Q: The target is 50S ribosomal protein L29 from Bacteroidota, and the binder is a nanobody. Where do they meet?

Target: MTERELRKLEATIRSKMEDIKAQRISLKDSGIGGLMNSLKKVDEALYEKILPEYKKMAASANIFK

Starting nanobody: QLQLVETGGGLVKPGGSLRLSCVVSGFTVEDDVFAWVRQAPGKELEWVSSIVVEDDETYYEDSVKGRFTISTDNAKNTLYLQMSSLKPEDTAVYYCARFDWQGGNISYWGQGTQVTVSS

Computed backbone of the complex, before any changes:
Amino acid sequence: MTERELRKLEATIRSKMEDIKAQRISLKDSGIGGLMNSLKKVDEALYEKILPEYKKMAASANIFK
Amino acid sequence: QLQLVETGGGLVKPGGSLRLSCVVSGFTVEDDVFAWVRQAPGKELEWVSSIVVEDDETYYEDSVKGRFTISTDNAKNTLYLQMSSLKPEDTAVYYCARFDWQGGNISYWGQGTQVTVSS
């Protein structure tokens, strides 16, 4: 994965986290879990950096919508 | 092997209090996110509260905020829900659940404990 592709993946993950926090899309429908899995495979350090924010977003969301 | 077991439900009058417990086995509670969810008769599952255990950050659905408190005791591998100022609308089966980060949903559920609030 190129640096440009990696930055796009991170930006997509962060955009989805904002959409979920604002209730524009549900956690389930966002596909964010799959994107996080992809990130872990290609850049574990960046995954570990984002993971705490992801956990807080998931915990604060209405997981049923 | 992985198991969550809820206890502490019962019959209580409006304004009363209960503490629910969820004993977790098969993994440790320290590094995870847990939730309490509930299902009233004839209704869909409703998220109640969540905790990010390692940060001790708590979140609540608006209707329970100020009345319910989620907490953990990591030494006992146990999750709690302290419920106060109970209302008939809180009548439900209460489940504890573990969130799956990779799947983006809840992956494990207990059997539930019945809470009935009746005057």

A: At a largely helical site that includes target L27, K28, G33, N37, Y54 to K56 and A58 to S60, then a loop running to F64. The nanobody's CDR1 and CDR2 face the stretch from target K55 to S60, CDR3 reaches across the site, and the framework covers target F64. Numbering is sequential along each chain. All structures and outcomes here are predictions, with no experiment behind them. Each design is compared with the baseline, the best sequence so far.

Q: What is the expected affinity change for V33G/Y59H/Q102L?

A: A decrease. In the starting nanobody, V33 rests on target A59, Y59 covers target A59 and S60, and Q102 touches target N37 and hydrogen-bonds to target Y47. The variant cannot be placed reliably on the target, so its contacts are unknown and no single swap can be blamed.

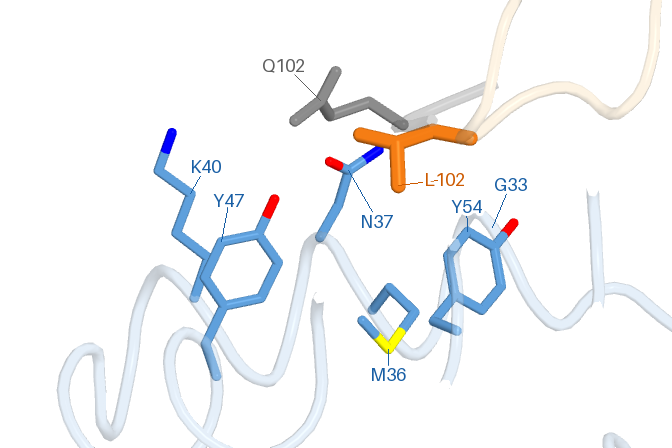
Q102L, with the old side chain in gray, the new in orange, and target residues including N37 and Y47 in blue. Here and below, any dashes link polar atoms that lie close in one sampled model; the text goes by what most predictions agree on, which may be fewer bonds.

Q: Will the target be bound less tightly after W101F/G103A?

A: No, more tightly by prediction, and this becomes the baseline. Like the tryptophan, F101 lies against target Y54 and K55 with a backbone hydrogen bond to Y54, so a smaller ring seems sufficient. Position 103 still only grazes target G33, and binder F99 loses target I63. These contacts don't explain the gain.

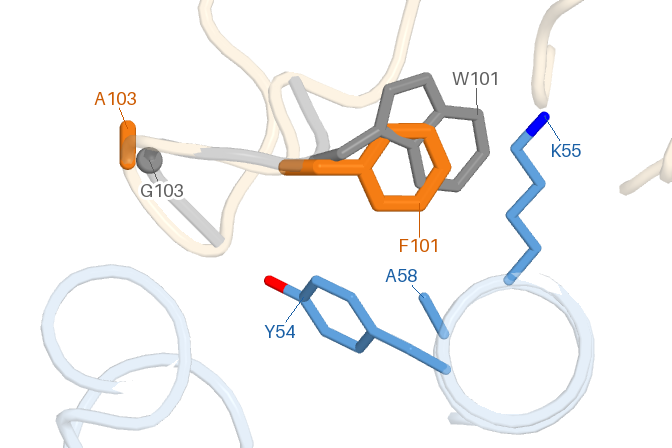
W101F/G103A with target Y54, K55 and A58.

Q: Does F99M favour or disfavour binding?

A: It disfavours binding in the model. In CDR3, F99 sits against target L27 and A58. Methionine keeps A58 but trades L27 for target I63. A flexible chain probably fills this hydrophobic patch less well than a flat ring.

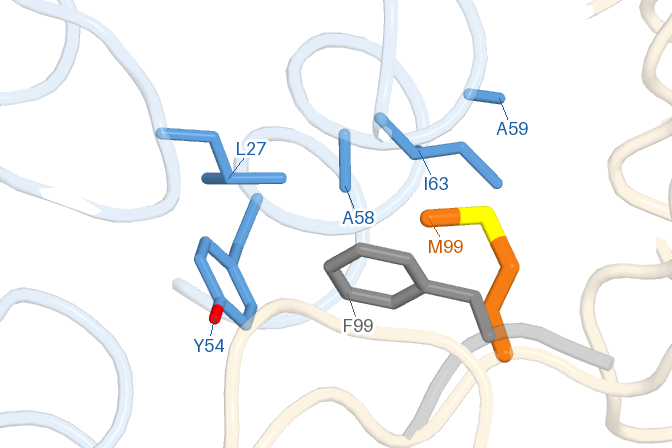
F99M among target L27, A58 and I63.

Q: Is Y59S/F99L/A103W likely to hurt the interaction?

A: Yes, it is predicted to. W103 gains contact with target G33 and G34, but S59 loses target A59, and L99 leaves target L27 and A58 for I63. Binder D31 also loses its backbone hydrogen bond to target K55. The added ring apparently cannot make up for the two removed.

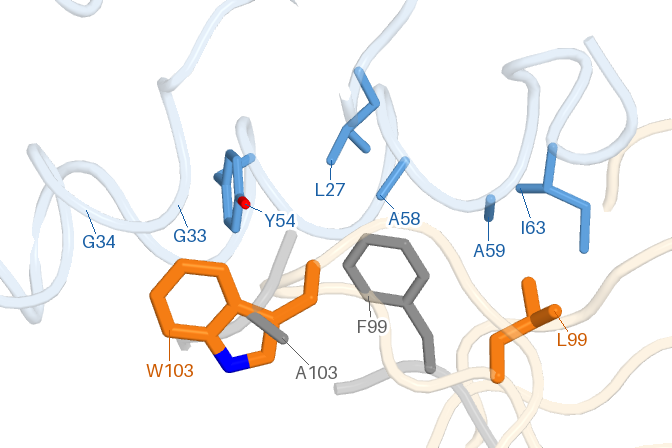
F99L/A103W with target L27, G33, G34 and I63.

Q: What happens to binding if we go with F99L alone?

A: Predicted binding gets weaker. Leucine again touches target I63 instead of L27 and A58, and binder Q102 stops resting on target N37. Taken with methionine, this suggests that being hydrophobic is not enough at 99: the shape matters too.

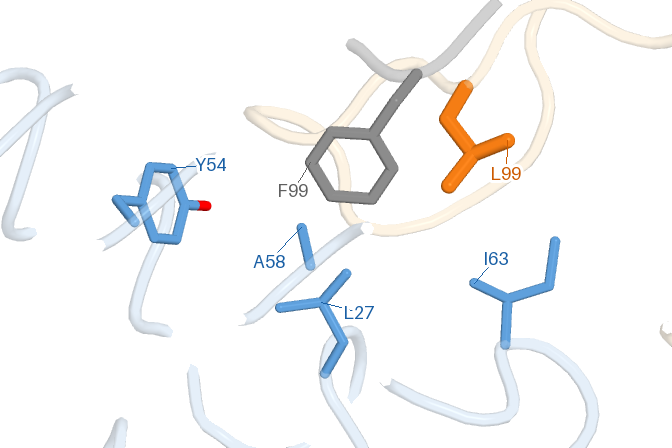
F99L beside target L27, Y54, A58 and I63.

Q: What does V52L/E57S/Q102S do to binding?

A: It strengthens predicted binding, and all three swaps join the baseline. In CDR2, L52 lies along target K55 and K56 as valine did, while S57 replaces a salt bridge to K56 with a hydrogen bond. In CDR3, S102 keeps the backbone hydrogen bond to target N37 and adds one from its side chain.

Leucine may fit the lysines' hydrocarbon stems better, and serine may suit the asparagine's amide, but the credit cannot be divided. The gain comes despite lost hydrogen bonds from binder D31 and S50.

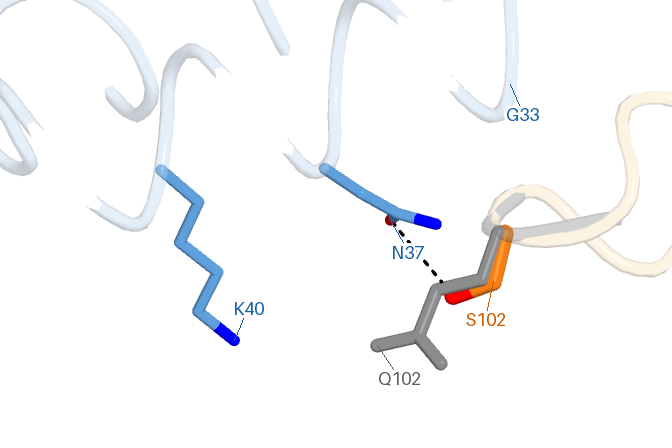
Q102S near target G33, N37 and K40.

Q: What affinity change is expected for Y59V?

A: A decrease. The CDR2 tyrosine spans target A59 and S60, whereas valine reaches only S60. Binder D31 regains its backbone bond to target K55, but covering the alanine with a broad ring seems to matter more.

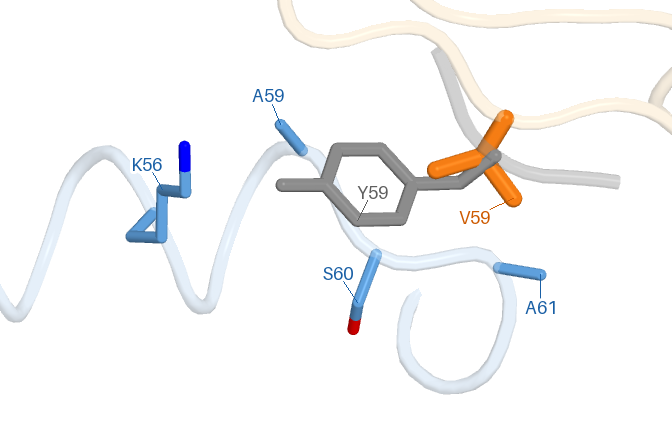
Y59V with target A59 and S60.

Q: Will the target be held less tightly after G104Y?

A: Yes, less tightly in the model. This CDR3 glycine only brushes the target. Tyrosine contacts target G33, M36, N37, Y47 and Y54, with hydrogen bonds to the last two. However, binder D55 and S57 lose their bonds to target K56, and binder F101 loses its backbone bond to Y54. Making room for the ring may shift the rest of the interface.

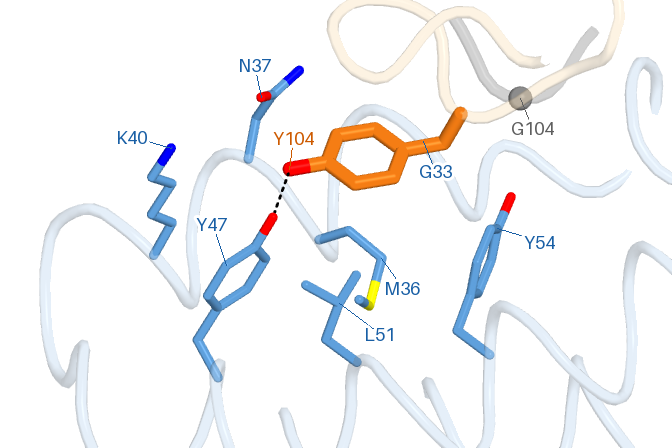
G104Y among target G33, M36, N37, Y47 and Y54.

Q: Does V33I/S102R favour or disfavour binding?

A: It is predicted to disfavour it. In CDR1, I33 adds target A58 to its contact with A59, but binder S50 and F99 each lose their hold on one of those alanines. R102 gives up serine's hydrogen bonds to target N37 and merely skims the surface. Crowding, lost bonds or both could be responsible.

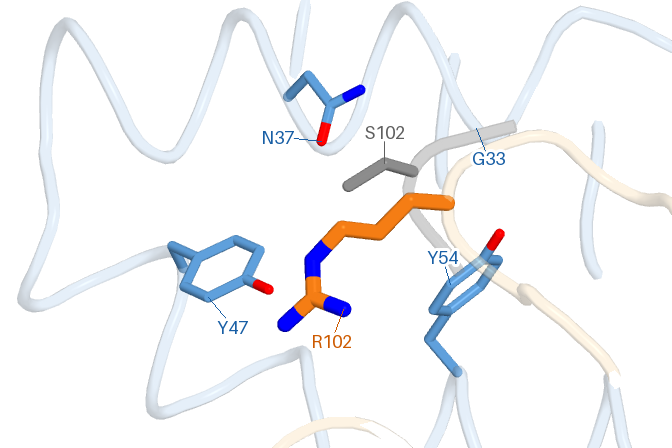
S102R near target G33, N37 and Y54.

Q: Is L52E/N105D likely to hurt the interaction?

A: Yes, the model suggests so. E52 keeps contact with target K55 but loses K56, and binder E54 loses its salt bridge to K55. Another carboxylate may sit poorly in an already acidic CDR2, even facing lysines. D105 rests on target K28 as the asparagine did, without forming a salt bridge. Neither swap is seen alone.

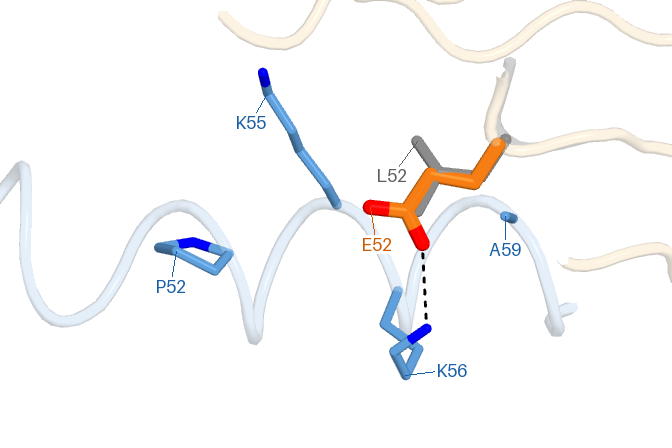
L52E with target K55 and K56.

Q: What happens to binding with G104V?

A: It is expected to weaken. Valine settles against target L27, which glycine hardly reached, and binder F101 gains target A58, but binder N105 comes off target K28. A branched side chain may strain this part of CDR3.

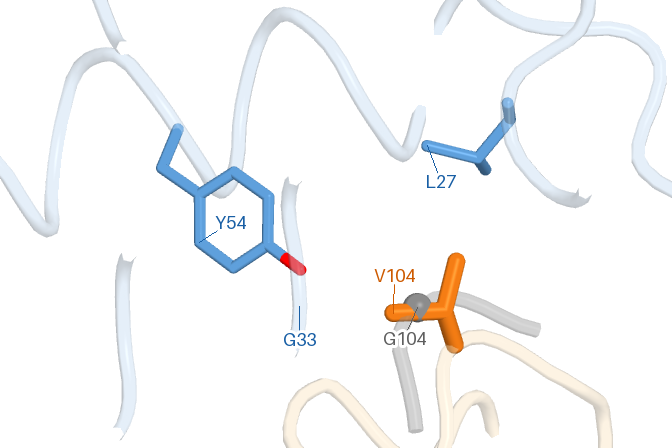
G104V beside target L27, G33 and Y54.

Q: What does S57R/F101Y do to binding?

A: Nothing notable; predicted binding holds steady and the baseline stays. Y101 makes the same contacts with target Y54 and K55 as phenylalanine. R57 leans on target K56 instead of hydrogen-bonding to it, bringing two positive charges close. New contacts, including binder W47 with target I63, may offset that repulsion.

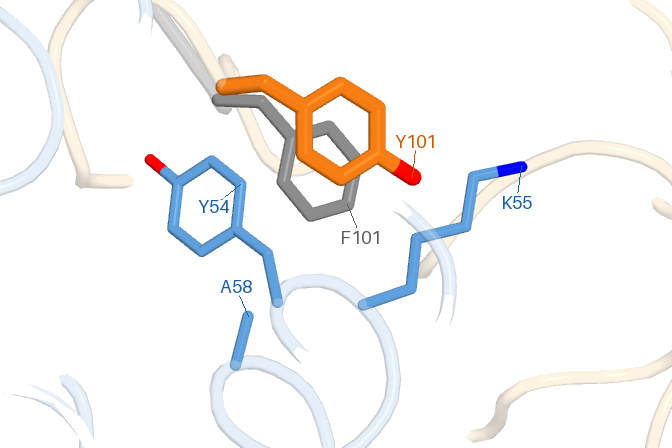
F101Y with target Y54, K55 and A58.

Q: What is the expected affinity change for F99L/G104Y?

A: A large decrease. L99 abandons target L27, Y54 and A58 for I63. Y104 moves onto target L27, I32, G33 and Y54 and forms hydrogen bonds there, while binder S57 loses its bond to target K56 and binder N105 leaves target K28. Each swap is unfavourable alone, and a ring at 104 evidently cannot stand in for the one at 99.

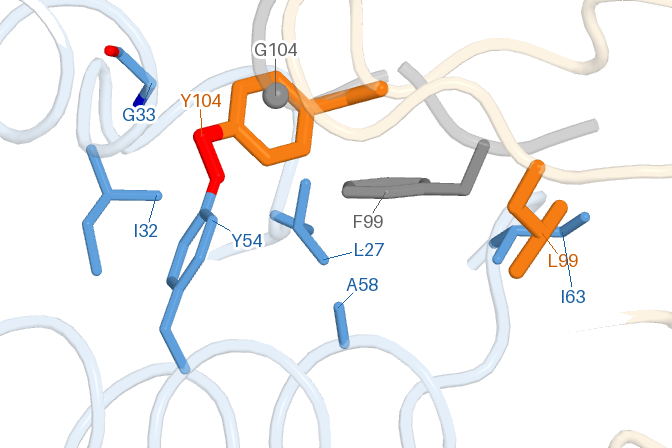
F99L/G104Y among target L27, I32, G33, Y54 and I63.

Q: Will the target be bound less tightly after Y59P/F99Y?

A: Yes, far less tightly, according to the prediction. Y99 keeps phenylalanine's contacts with target L27, Y54 and A58. P59 loses target A59, and binder E54 and S57 lose their bonds to target K55 and K56. Proline restricts the backbone and may distort CDR2, though a cost from the new hydroxyl at 99 cannot be excluded.

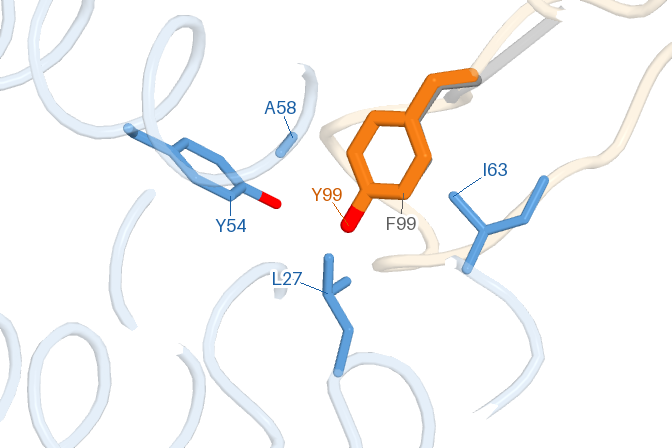
F99Y with target L27, Y54 and A58.

Q: Does S57N favour or disfavour binding?

A: Neither, as modelled, so serine stays. Asparagine loses the hydrogen bond to target K56 and finds no lasting partner, and binder D55 loses its salt bridge to the same lysine. These polar links may be worth little, perhaps because water competes for them.

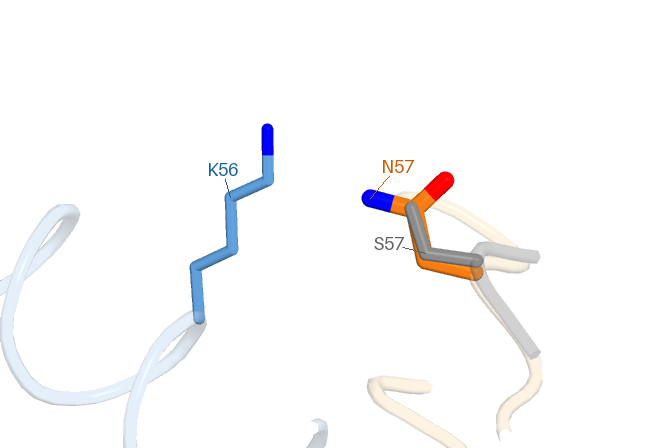
S57N and target K56.

Q: Is G104S likely to hurt the interaction?

A: No, it is predicted to help, and it enters the baseline. Where glycine made only glancing contact, serine hydrogen-bonds to the backbone of target G33, and binder F101 gains target A58. Unlike tyrosine and valine, it costs no contacts elsewhere, which suggests that a small polar group fits this space.

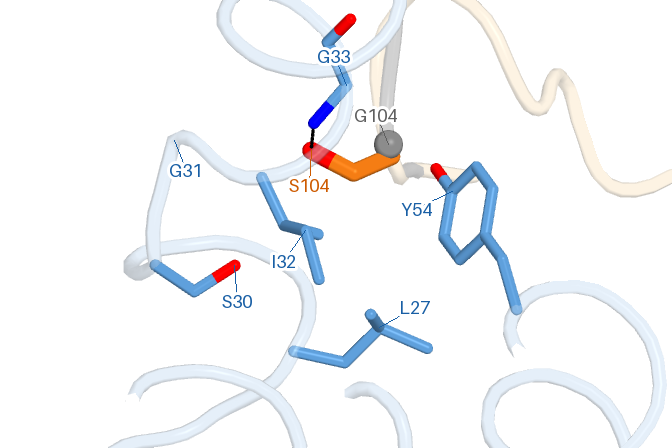
G104S near target L27, G33 and Y54.

Q: What happens to binding if we go with I106Y?

A: Predicted binding improves, and the swap is kept. This CDR3 isoleucine touches target I63 and F64, while tyrosine touches only I63. Binder S104 moves its hydrogen bond from the backbone of target G33 to that of L27. Binder F101 loses target A58, and binder S102 loses its backbone bond to target N37. The loop seems to resettle, but the contacts don't account for the improvement.

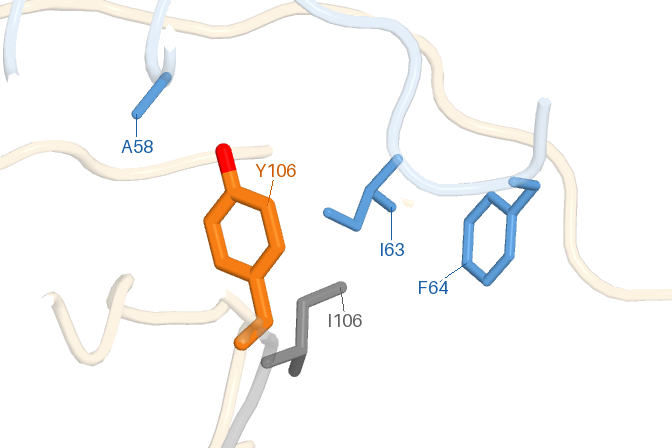
I106Y with target A58, I63 and F64.

Q: Which design ranks best overall?

A: The one carrying V52L/E57S/W101F/Q102S/G103A/G104S/I106Y. Its predicted binding is far better than the starting nanobody's, and its interface is modelled with confidence.

Its sequence: QLQLVETGGGLVKPGGSLRLSCVVSGFTVEDDVFAWVRQAPGKELEWVSSILVEDDSTYYEDSVKGRFTISTDNAKNTLYLQMSSLKPEDTAVYYCARFDFSASNYSYWGQGTQVTVSS

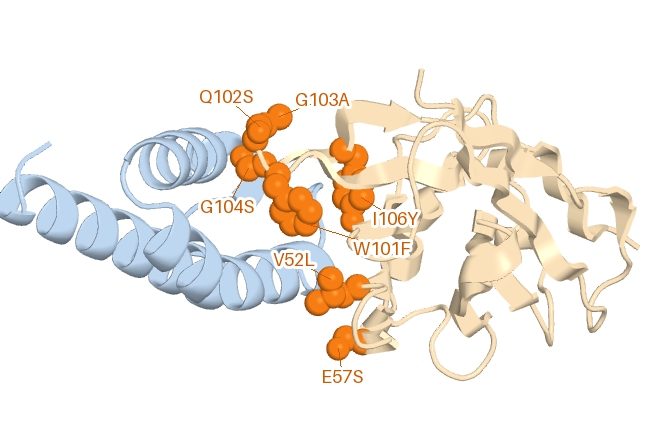
The whole final complex, with the target in pale blue, the binder in pale orange, and side chains that differ from the start as orange spheres.

Q: So what does this target want from a binder?

A: The predictions favour aromatic rings on its helices: binder F99 on target L27 and A58, binder Y59 over target A59 and S60, and phenylalanine, or possibly tyrosine, at 101 against target Y54 and K55. At the target's loop, they favour tyrosine at 106 beside I63, with the unvaried framework residues V37, L45 and W47 around F64.

Small polar side chains suit the middle of CDR3, where S102 bonds to target N37 and S104 to the target's backbone. Target K55 and K56 are met by binder L52 and the acidic E54 and D55, while position 57 is tolerant.

The predictions argue against leucine or methionine at 99, smaller residues at 59, and branched or bulky ones at 104, even when they add contacts. Proline at 59, glutamate at 52 and arginine at 102 also look worth avoiding, though each appears only alongside another swap.